Mutational analysis of an antibody Fv designed against monooxygenase YcnE

The target was monooxygenase YcnE from Methanimicrococcus: MLIVNAVIKIKPGTEKEFLEKVQPLITASRKDEGCLSYALFKSTEEENSFMMIEQWENPEMLEKHSQQPHYLKFGEDAGPLMAAELSIQAYPVAD

The starting Fv, numbered sequentially along its heavy (H:) and light (L:) chains, was: VH: QITLKESGPTLVKPTQTLTLTCTFSGFSSLFLQIVASWIRQPPGKALEWLASIGFIDSESYNPSLKSRLTVTKDTSKNQVVLTMTNMDPVDTATYYCARIPMLYFDYWGQGTLVTVSS VL: DIQMTQSPSSLSTSVGDRVTITCRASQDIKDELAWYQQKPGKAPKLLIYDATSLQSGVASRFSGSGSGTDFTFTISSLQPEDVATYFCQQSRLFRWTFGQGTKLEIK

Modelled complex:
């Protein structure tokens, strides 16, 4: 099992558009093969900062997810809204 | 429009190490990551997948060649680099880099012929 | 690794003819199969993905069918510009393997 923390930092004043654009990504990603959970969280301490917290069966399923149409479309839609590069950390879970 | 271009030596001697660079142009995203594969084609023969570097810099290698291959990515330069050790005349081929959206290669570089001879 | 066996290895036929090329996978690959066209000295061009789906900008005379282990690529009416080598590719488990190709020529 793989845990993924993806930090998303957006430009000031773009939160409404960002939340509208990210919802189709969330809905579709929960249906992707090997997705165990997929949820967006907003920072209470840093404005315009979000984290997508994800769980995947294995790294191959995460790789497949990153190539899906809904992922690529969100990247096109969200790119202009972002203030910094997407920061992704993945953690294998020991059994 | 995204384009890919292979660069590196076109002639290497047996036992030398080959280093090839794939440069992406027209790709700029704060969200999307560069994903790429290296594929070769000996003259008149089938394509053979060599290596891929993926979403979180995950590396995968053709098992029959894994001990000879290294793939790396430099996102700041929009580059993916292949290193292949201990070259032999049978490794003479056109080497392509390609992008892999949706598990299929929709964008290819034009390819570079690498000749291995003494 | 999953081997792809392509048939025939070469084919010579006339403009307007129906062309059929097959690939057989050594294991079940579901629908994770693509067809490519490659002209001499050029990089391959993706025609069909997911066994049956036509890539954007590709002529409708090209089609694919099949699932599991047996796949078919069809050109409904051969055109002069279709002279090329055609090959299949499987993408199961991120281990890409290719068919050996079919060289298509016009009589």

All structures and binding outcomes were computed, and none was measured experimentally.

The H:Phe31→Val variant was predicted to bind worse than the starting design. In CDR-H1, the phenylalanine had occupied a largely hydrophobic patch formed by Tyr71, Phe74, Gly75, Met82 and Leu86 of the target (whose residues carry no prefix). Valine was probably too small to fill it, although the variant could not be placed reliably.

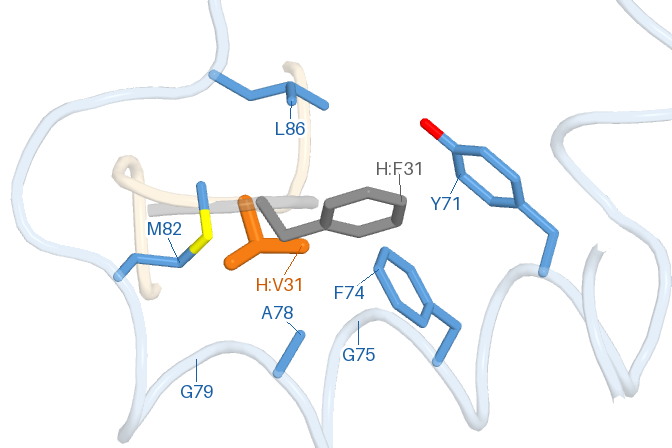
H:Phe31→Val beside target Tyr71, Phe74, Met82 and Leu86, with the old side chain gray, the new one orange and target residues blue. In every panel, a dashed line is a polar contact in that particular model; the text follows the consensus of the predictions, so the two can differ.

With H:Leu32→Phe, the complex was expected to form more readily. The ring kept the leucine's contacts with Tyr71, Leu72 and Gly75 and also reached Glu76, suggesting better coverage of this target helix. This variant became the working design.

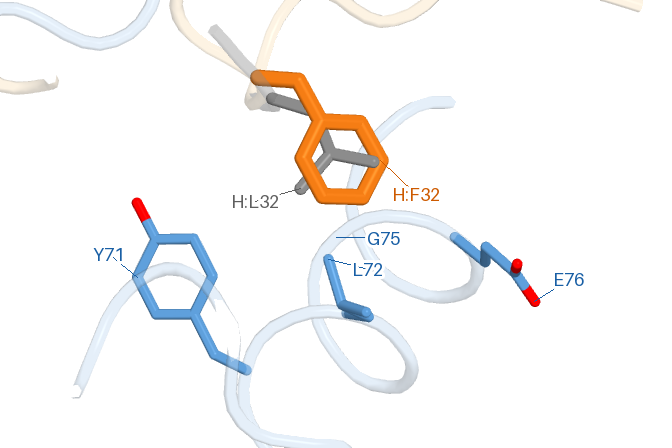
H:Leu32→Phe beside target Tyr71, Leu72, Gly75 and Glu76.

The next mutation was H:Phe31→Tyr. It was predicted to hurt binding and was dropped. No dependable model of the complex emerged, but the added hydroxyl may have been hard to accommodate among Phe74, Met82 and Leu86.

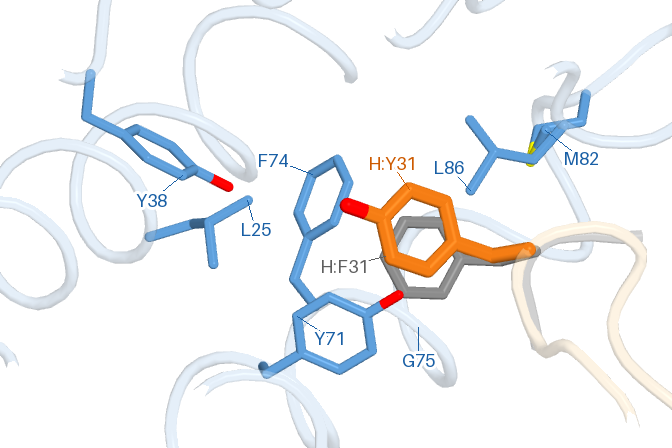
H:Phe31→Tyr beside target Leu25, Tyr38, Phe74, Met82 and Leu86.

The variant combining H:Ser29→Tyr and H:Leu30→Trp was computed to bind far worse. The serine had only grazed Gly75 and Gly79, whereas the leucine had lain against Met82, Ala84 and Glu85 and shared a main-chain hydrogen bond with Leu86. With both CDR-H1 residues enlarged, the binding geometry was uncertain, and this variant could not separate their effects.

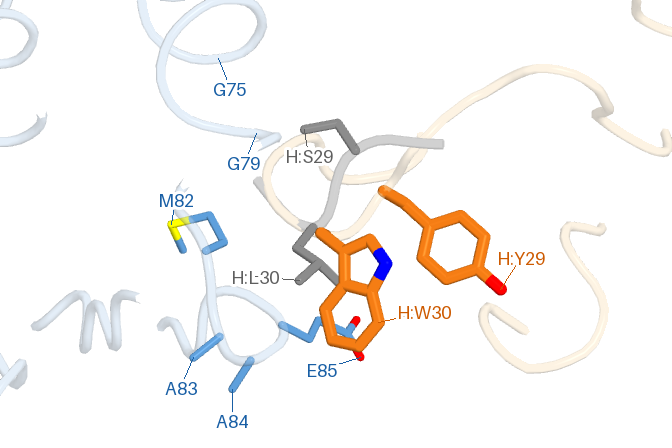
H:Ser29→Tyr and H:Leu30→Trp beside target Gly75, Gly79, Met82 and Glu85.

When the binder underwent H:Pro101→Tyr, its complex was predicted to form far more readily. The CDR-H3 proline had scarcely reached Gln67, but tyrosine rested on Leu72 and hydrogen-bonded to Glu76. A ring with a polar tip appeared well matched to these neighboring nonpolar and acidic residues, and the mutation was carried forward.

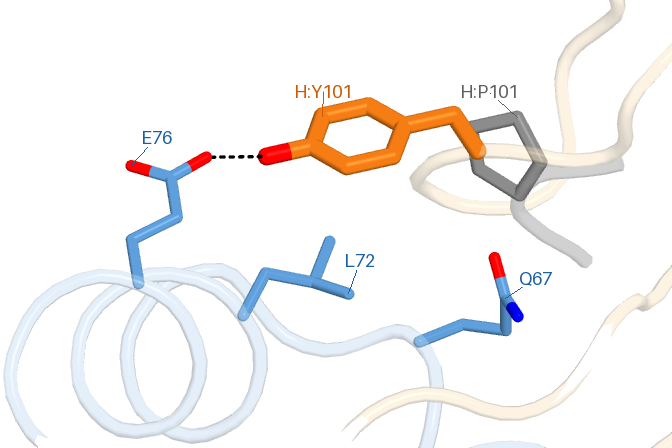
H:Pro101→Tyr beside target Gln67, Leu72 and Glu76, with the old binder superimposed on the new pose.

H:Leu30→Gly was considered next. It greatly weakened predicted binding. The main-chain bond to Leu86 survived, but packing against Met82, Ala84 and Glu85 vanished, and H:Phe31 also lost Met82. New contacts from H:Ile56 to Leu62 and H:Leu103 to Lys64 apparently could not make up for leaving this target loop uncovered.

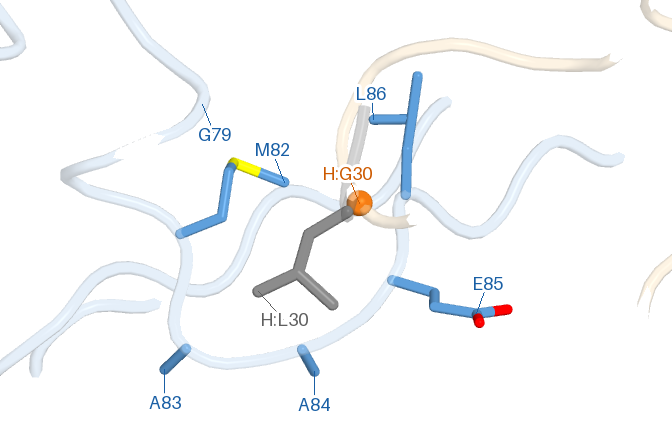
H:Leu30→Gly beside target Met82, Ala84, Glu85 and Leu86.

The variant carrying H:Ser29→Lys and H:Leu30→Gly was predicted to bind far worse. Lysine brushed Glu85, where serine had made no stable contact, while glycine again kept only the bond to Leu86. A positive charge near the glutamate seemed a poor substitute for the leucine's packing.

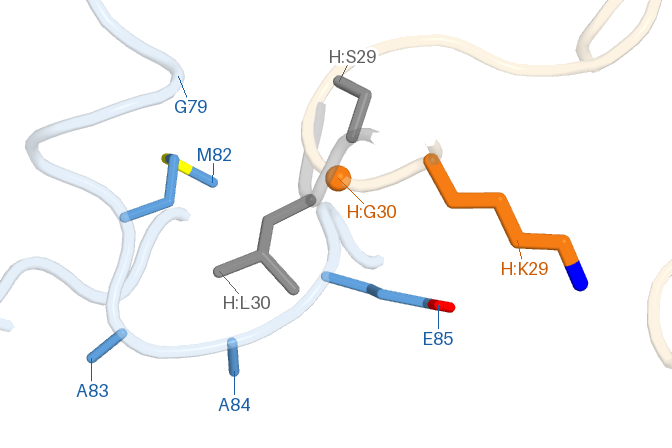
H:Ser29→Lys and H:Leu30→Gly beside target Met82, Ala84 and Glu85.

With H:Phe55→His, the complex was expected to form about as readily as before. This CDR-H2 position retained Ser66, Tyr71, Ile88 and its backbone hydrogen bond to Glu63, but exchanged packing against Leu62 for a hydrogen bond to Tyr71. Gains and losses may have balanced, and the working design kept phenylalanine.

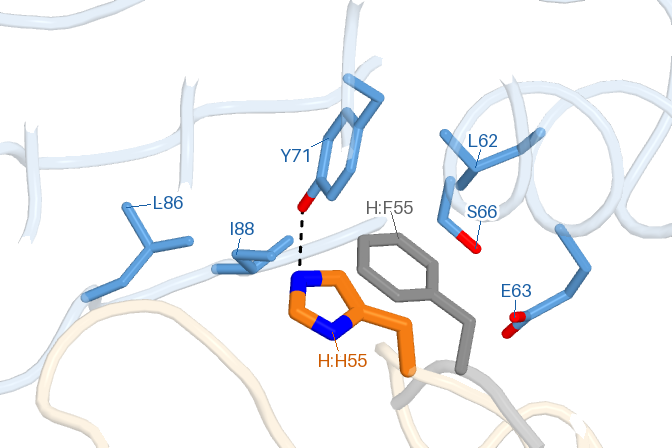
H:Phe55→His beside target Leu62, Glu63, Ser66, Tyr71 and Ile88.

The same position then received H:Phe55→Ile. This was predicted to help binding and was retained. Isoleucine gave up Tyr71 but held Leu62, Ser66, Ile88 and the backbone bond to Glu63. Although H:Ser58 lost its hydrogen bond to Glu63, H:Ile56 gained one through its backbone and settled against Leu62 and Ala90. The branched aliphatic side chain may therefore have helped by letting its neighbor sit closer.

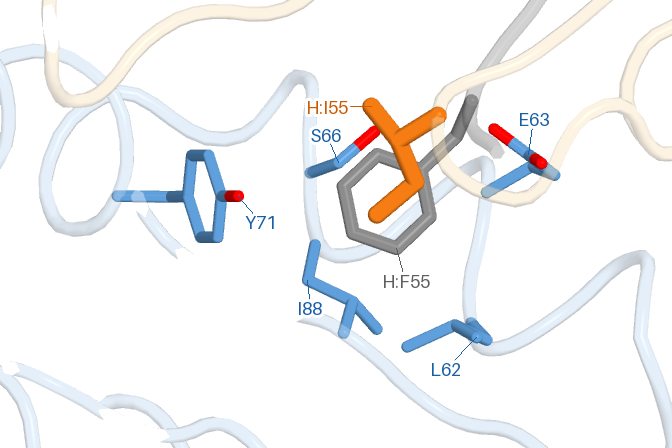
H:Phe55→Ile beside target Leu62, Glu63, Ser66, Tyr71 and Ile88.

The H:Phe31→Pro variant was modelled as binding far worse. Of the phenylalanine's partners, proline kept only Gly75 and Met82, and adjacent H:Leu30 lost Met82, Ala84 and its bond to Leu86. Besides removing the aromatic ring, proline probably constrained the loop unfavorably.

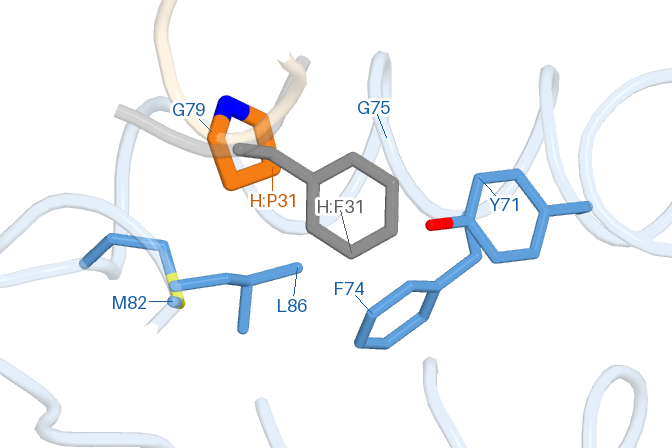
H:Phe31→Pro beside target Tyr71, Phe74, Gly75, Met82 and Leu86.

After H:Ile100→Asn, the complex was predicted to form far less readily. The CDR-H3 isoleucine had pressed against Gln67, which asparagine hardly touched. Nonpolar bulk seemed to matter here, although so small a change in contact did not fully explain so large a loss.

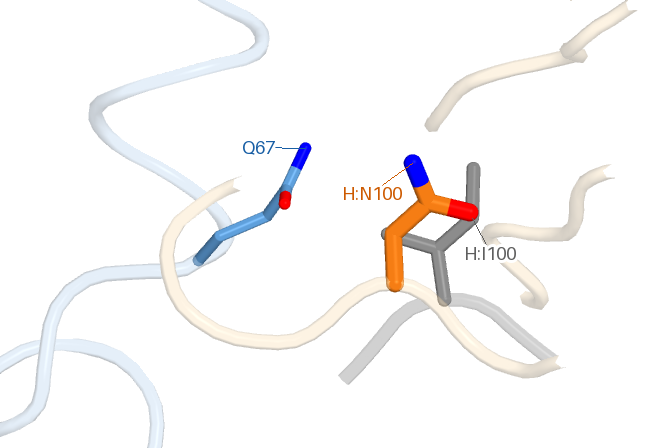
H:Ile100→Asn beside target Gln67.

Next came H:Phe32→Tyr. It severely impaired computed binding. Whereas phenylalanine had covered Leu72, Gly75 and Glu76, tyrosine made no lasting contact. Its hydroxyl presumably lacked room against the helix or was costly to withdraw from water.

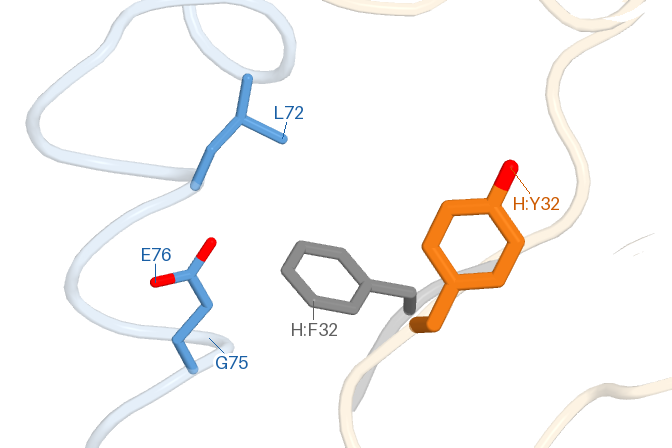
H:Phe32→Tyr beside target Leu72, Gly75 and Glu76.

The H:Met102→Tyr variant was expected to bind worse. In CDR-H3, tyrosine preserved the backbone hydrogen bond to Gln67 and the contact with Leu72, and it added Pro69. The contacts thus offered no explanation for the decline.

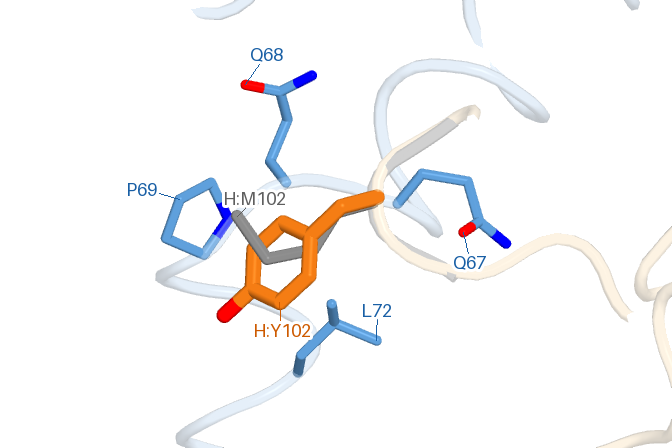
H:Met102→Tyr beside target Gln67, Pro69 and Leu72.

When the binder underwent H:Phe31→Leu, its complex was predicted to form far less readily. Leucine kept Gly75, Met82 and Leu86 but traded Tyr71 and Phe74 for Ala78 and Gly79. Despite some new contacts elsewhere, both neighbors loosened, with H:Leu30 losing its bond to Leu86 and H:Phe32 leaving Leu72 and Gly75. Hydrophobicity alone thus seemed insufficient, and the phenyl ring's fit against the target's aromatic residues may have positioned the whole loop.

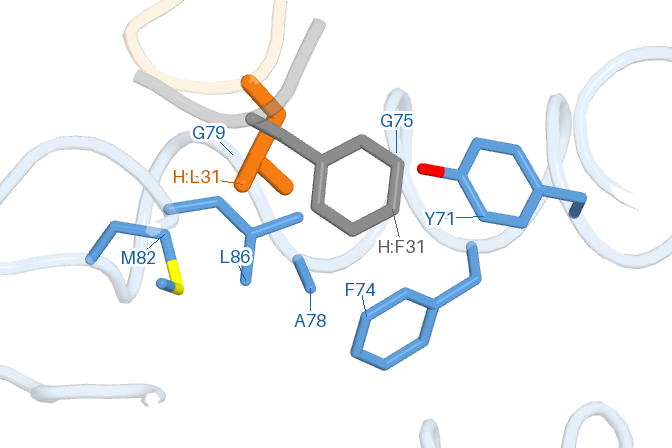
H:Phe31→Leu beside target Tyr71, Phe74, Ala78, Gly79, Met82 and Leu86.

H:Ser58→Tyr and H:Met102→Gly were then introduced together. The pair was predicted to help binding. In CDR-H2, the serine's contact with Glu63 gave way to tyrosine lying against Pro59, a common pairing of rings. Glycine relinquished Leu72 but kept the backbone bond to Gln67, which required no side chain. Neither mutation could be credited alone, and both entered the working design.

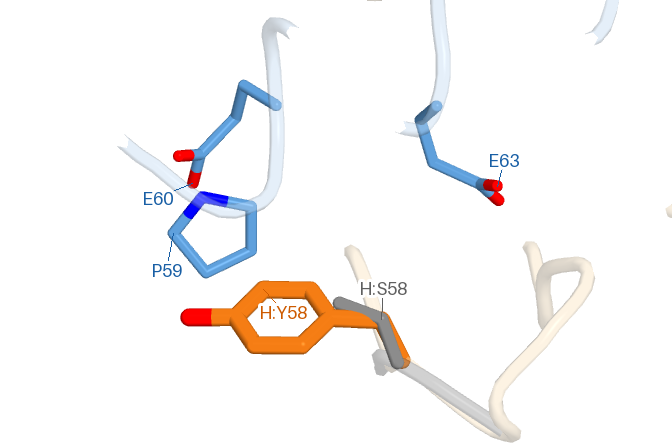
H:Ser58→Tyr beside target Pro59, Glu60 and Glu63.

The variant pairing H:Phe32→Ser with H:Gln33→Gly was predicted to bind far worse. Serine lost the ring's contacts with Leu72, Gly75 and Glu76, glycine lost the glutamine's hydrogen bond to the Leu86 backbone, and H:Leu30 parted from Ala83. Both replacements were probably too short to reach the target, though their shares of the loss were unresolved.

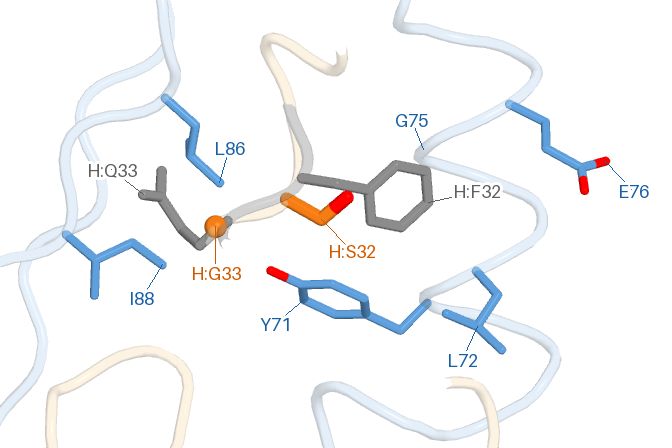
H:Phe32→Ser and H:Gln33→Gly beside target Leu72, Gly75, Glu76 and Leu86.

With H:Leu30→Trp, the complex was computed to form about as readily as that of the working design, which kept leucine. Tryptophan lost Ala83 but maintained Met82, Ala84, Glu85 and the main-chain bond to Leu86, so the position appeared to tolerate extra bulk. This cast suspicion on H:Ser29→Tyr, or the combination, in the earlier double variant, although the background had since changed.

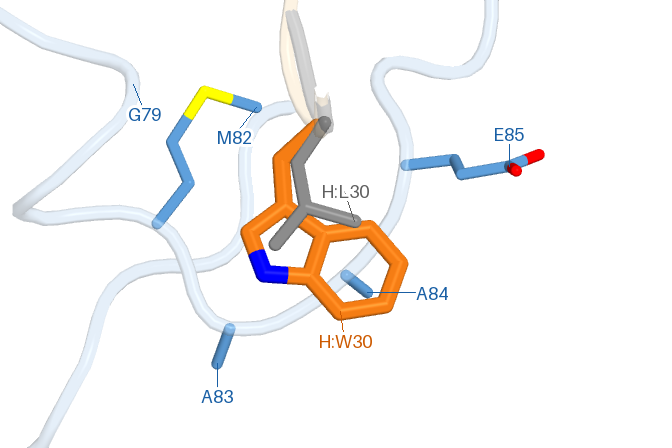
H:Leu30→Trp beside target Met82, Ala83, Ala84 and Glu85.

The next mutation was H:Gln33→Trp. It was expected to hurt binding greatly. The hydrogen bond to the Leu86 backbone disappeared, and tryptophan took up Tyr71, Phe74, Gly75, Met82 and Leu86, the patch that had seated H:Phe31. The binder shifted, making new contacts elsewhere but pulling H:Leu30 off Met82, Ala83 and Ala84. Competition between two rings for one site was a plausible cause.

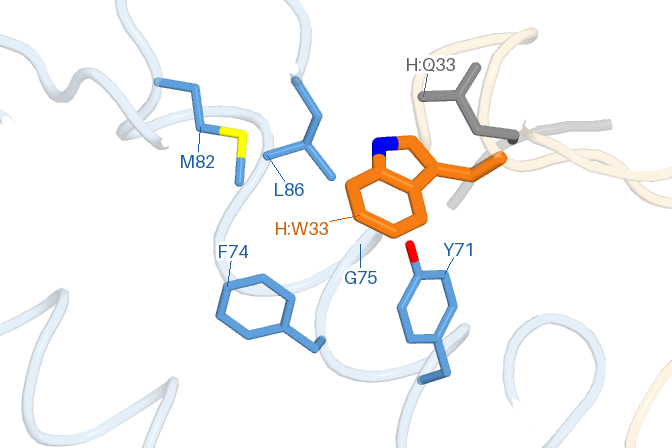
H:Gln33→Trp beside target Tyr71, Phe74, Met82 and Leu86, with the old binder superimposed on the new pose.

The best design, predicted to bind far better than the start, carried H:Leu32→Phe, H:Phe55→Ile, H:Ser58→Tyr, H:Pro101→Tyr and H:Met102→Gly: VH: QITLKESGPTLVKPTQTLTLTCTFSGFSSLFFQIVASWIRQPPGKALEWLASIGIIDYESYNPSLKSRLTVTKDTSKNQVVLTMTNMDPVDTATYYCARIYGLYFDYWGQGTLVTVSS VL: DIQMTQSPSSLSTSVGDRVTITCRASQDIKDELAWYQQKPGKAPKLLIYDATSLQSGVASRFSGSGSGTDFTFTISSLQPEDVATYFCQQSRLFRWTFGQGTKLEIK

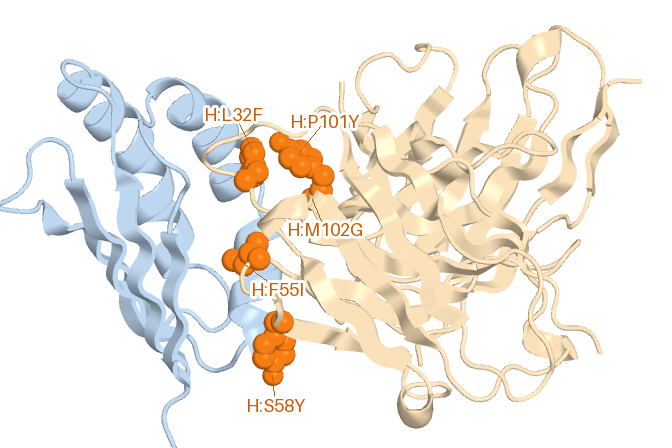
The final complex, with the target pale blue, the binder pale orange and side chains differing from the start as orange spheres.

Overall, the predictions favored an interface anchored by CDR-H1. They called for a sizeable hydrophobic residue, leucine or tryptophan, at H:30 against the target's Met82 to Leu86 loop, and for phenylalanine at both H:31, in the patch around Phe74, and H:32, along the helix. Glutamine at H:33 supplied a hydrogen bond to the Leu86 backbone. Elsewhere they favored isoleucine at H:55, with H:Ile56 beside it near Leu62 and Ile88, nonpolar H:Ile100 against Gln67, and tyrosine at H:101 spanning Leu72 and Glu76. H:Tyr58 and H:Gly102 were supported only as a pair. The light chain, which was never varied, contributed a salt bridge from L:Glu32 to Lys64 and packing of L:Phe94 against Glu63, while L:Arg92 placed a like charge near Lys64.

The predictions disfavored adding a hydroxyl to either CDR-H1 phenylalanine at H:31 or H:32, removing the aromatic ring at H:31, and stripping the side chain from H:30. They also weighed against tryptophan at H:33, asparagine at H:100 and tyrosine at H:102.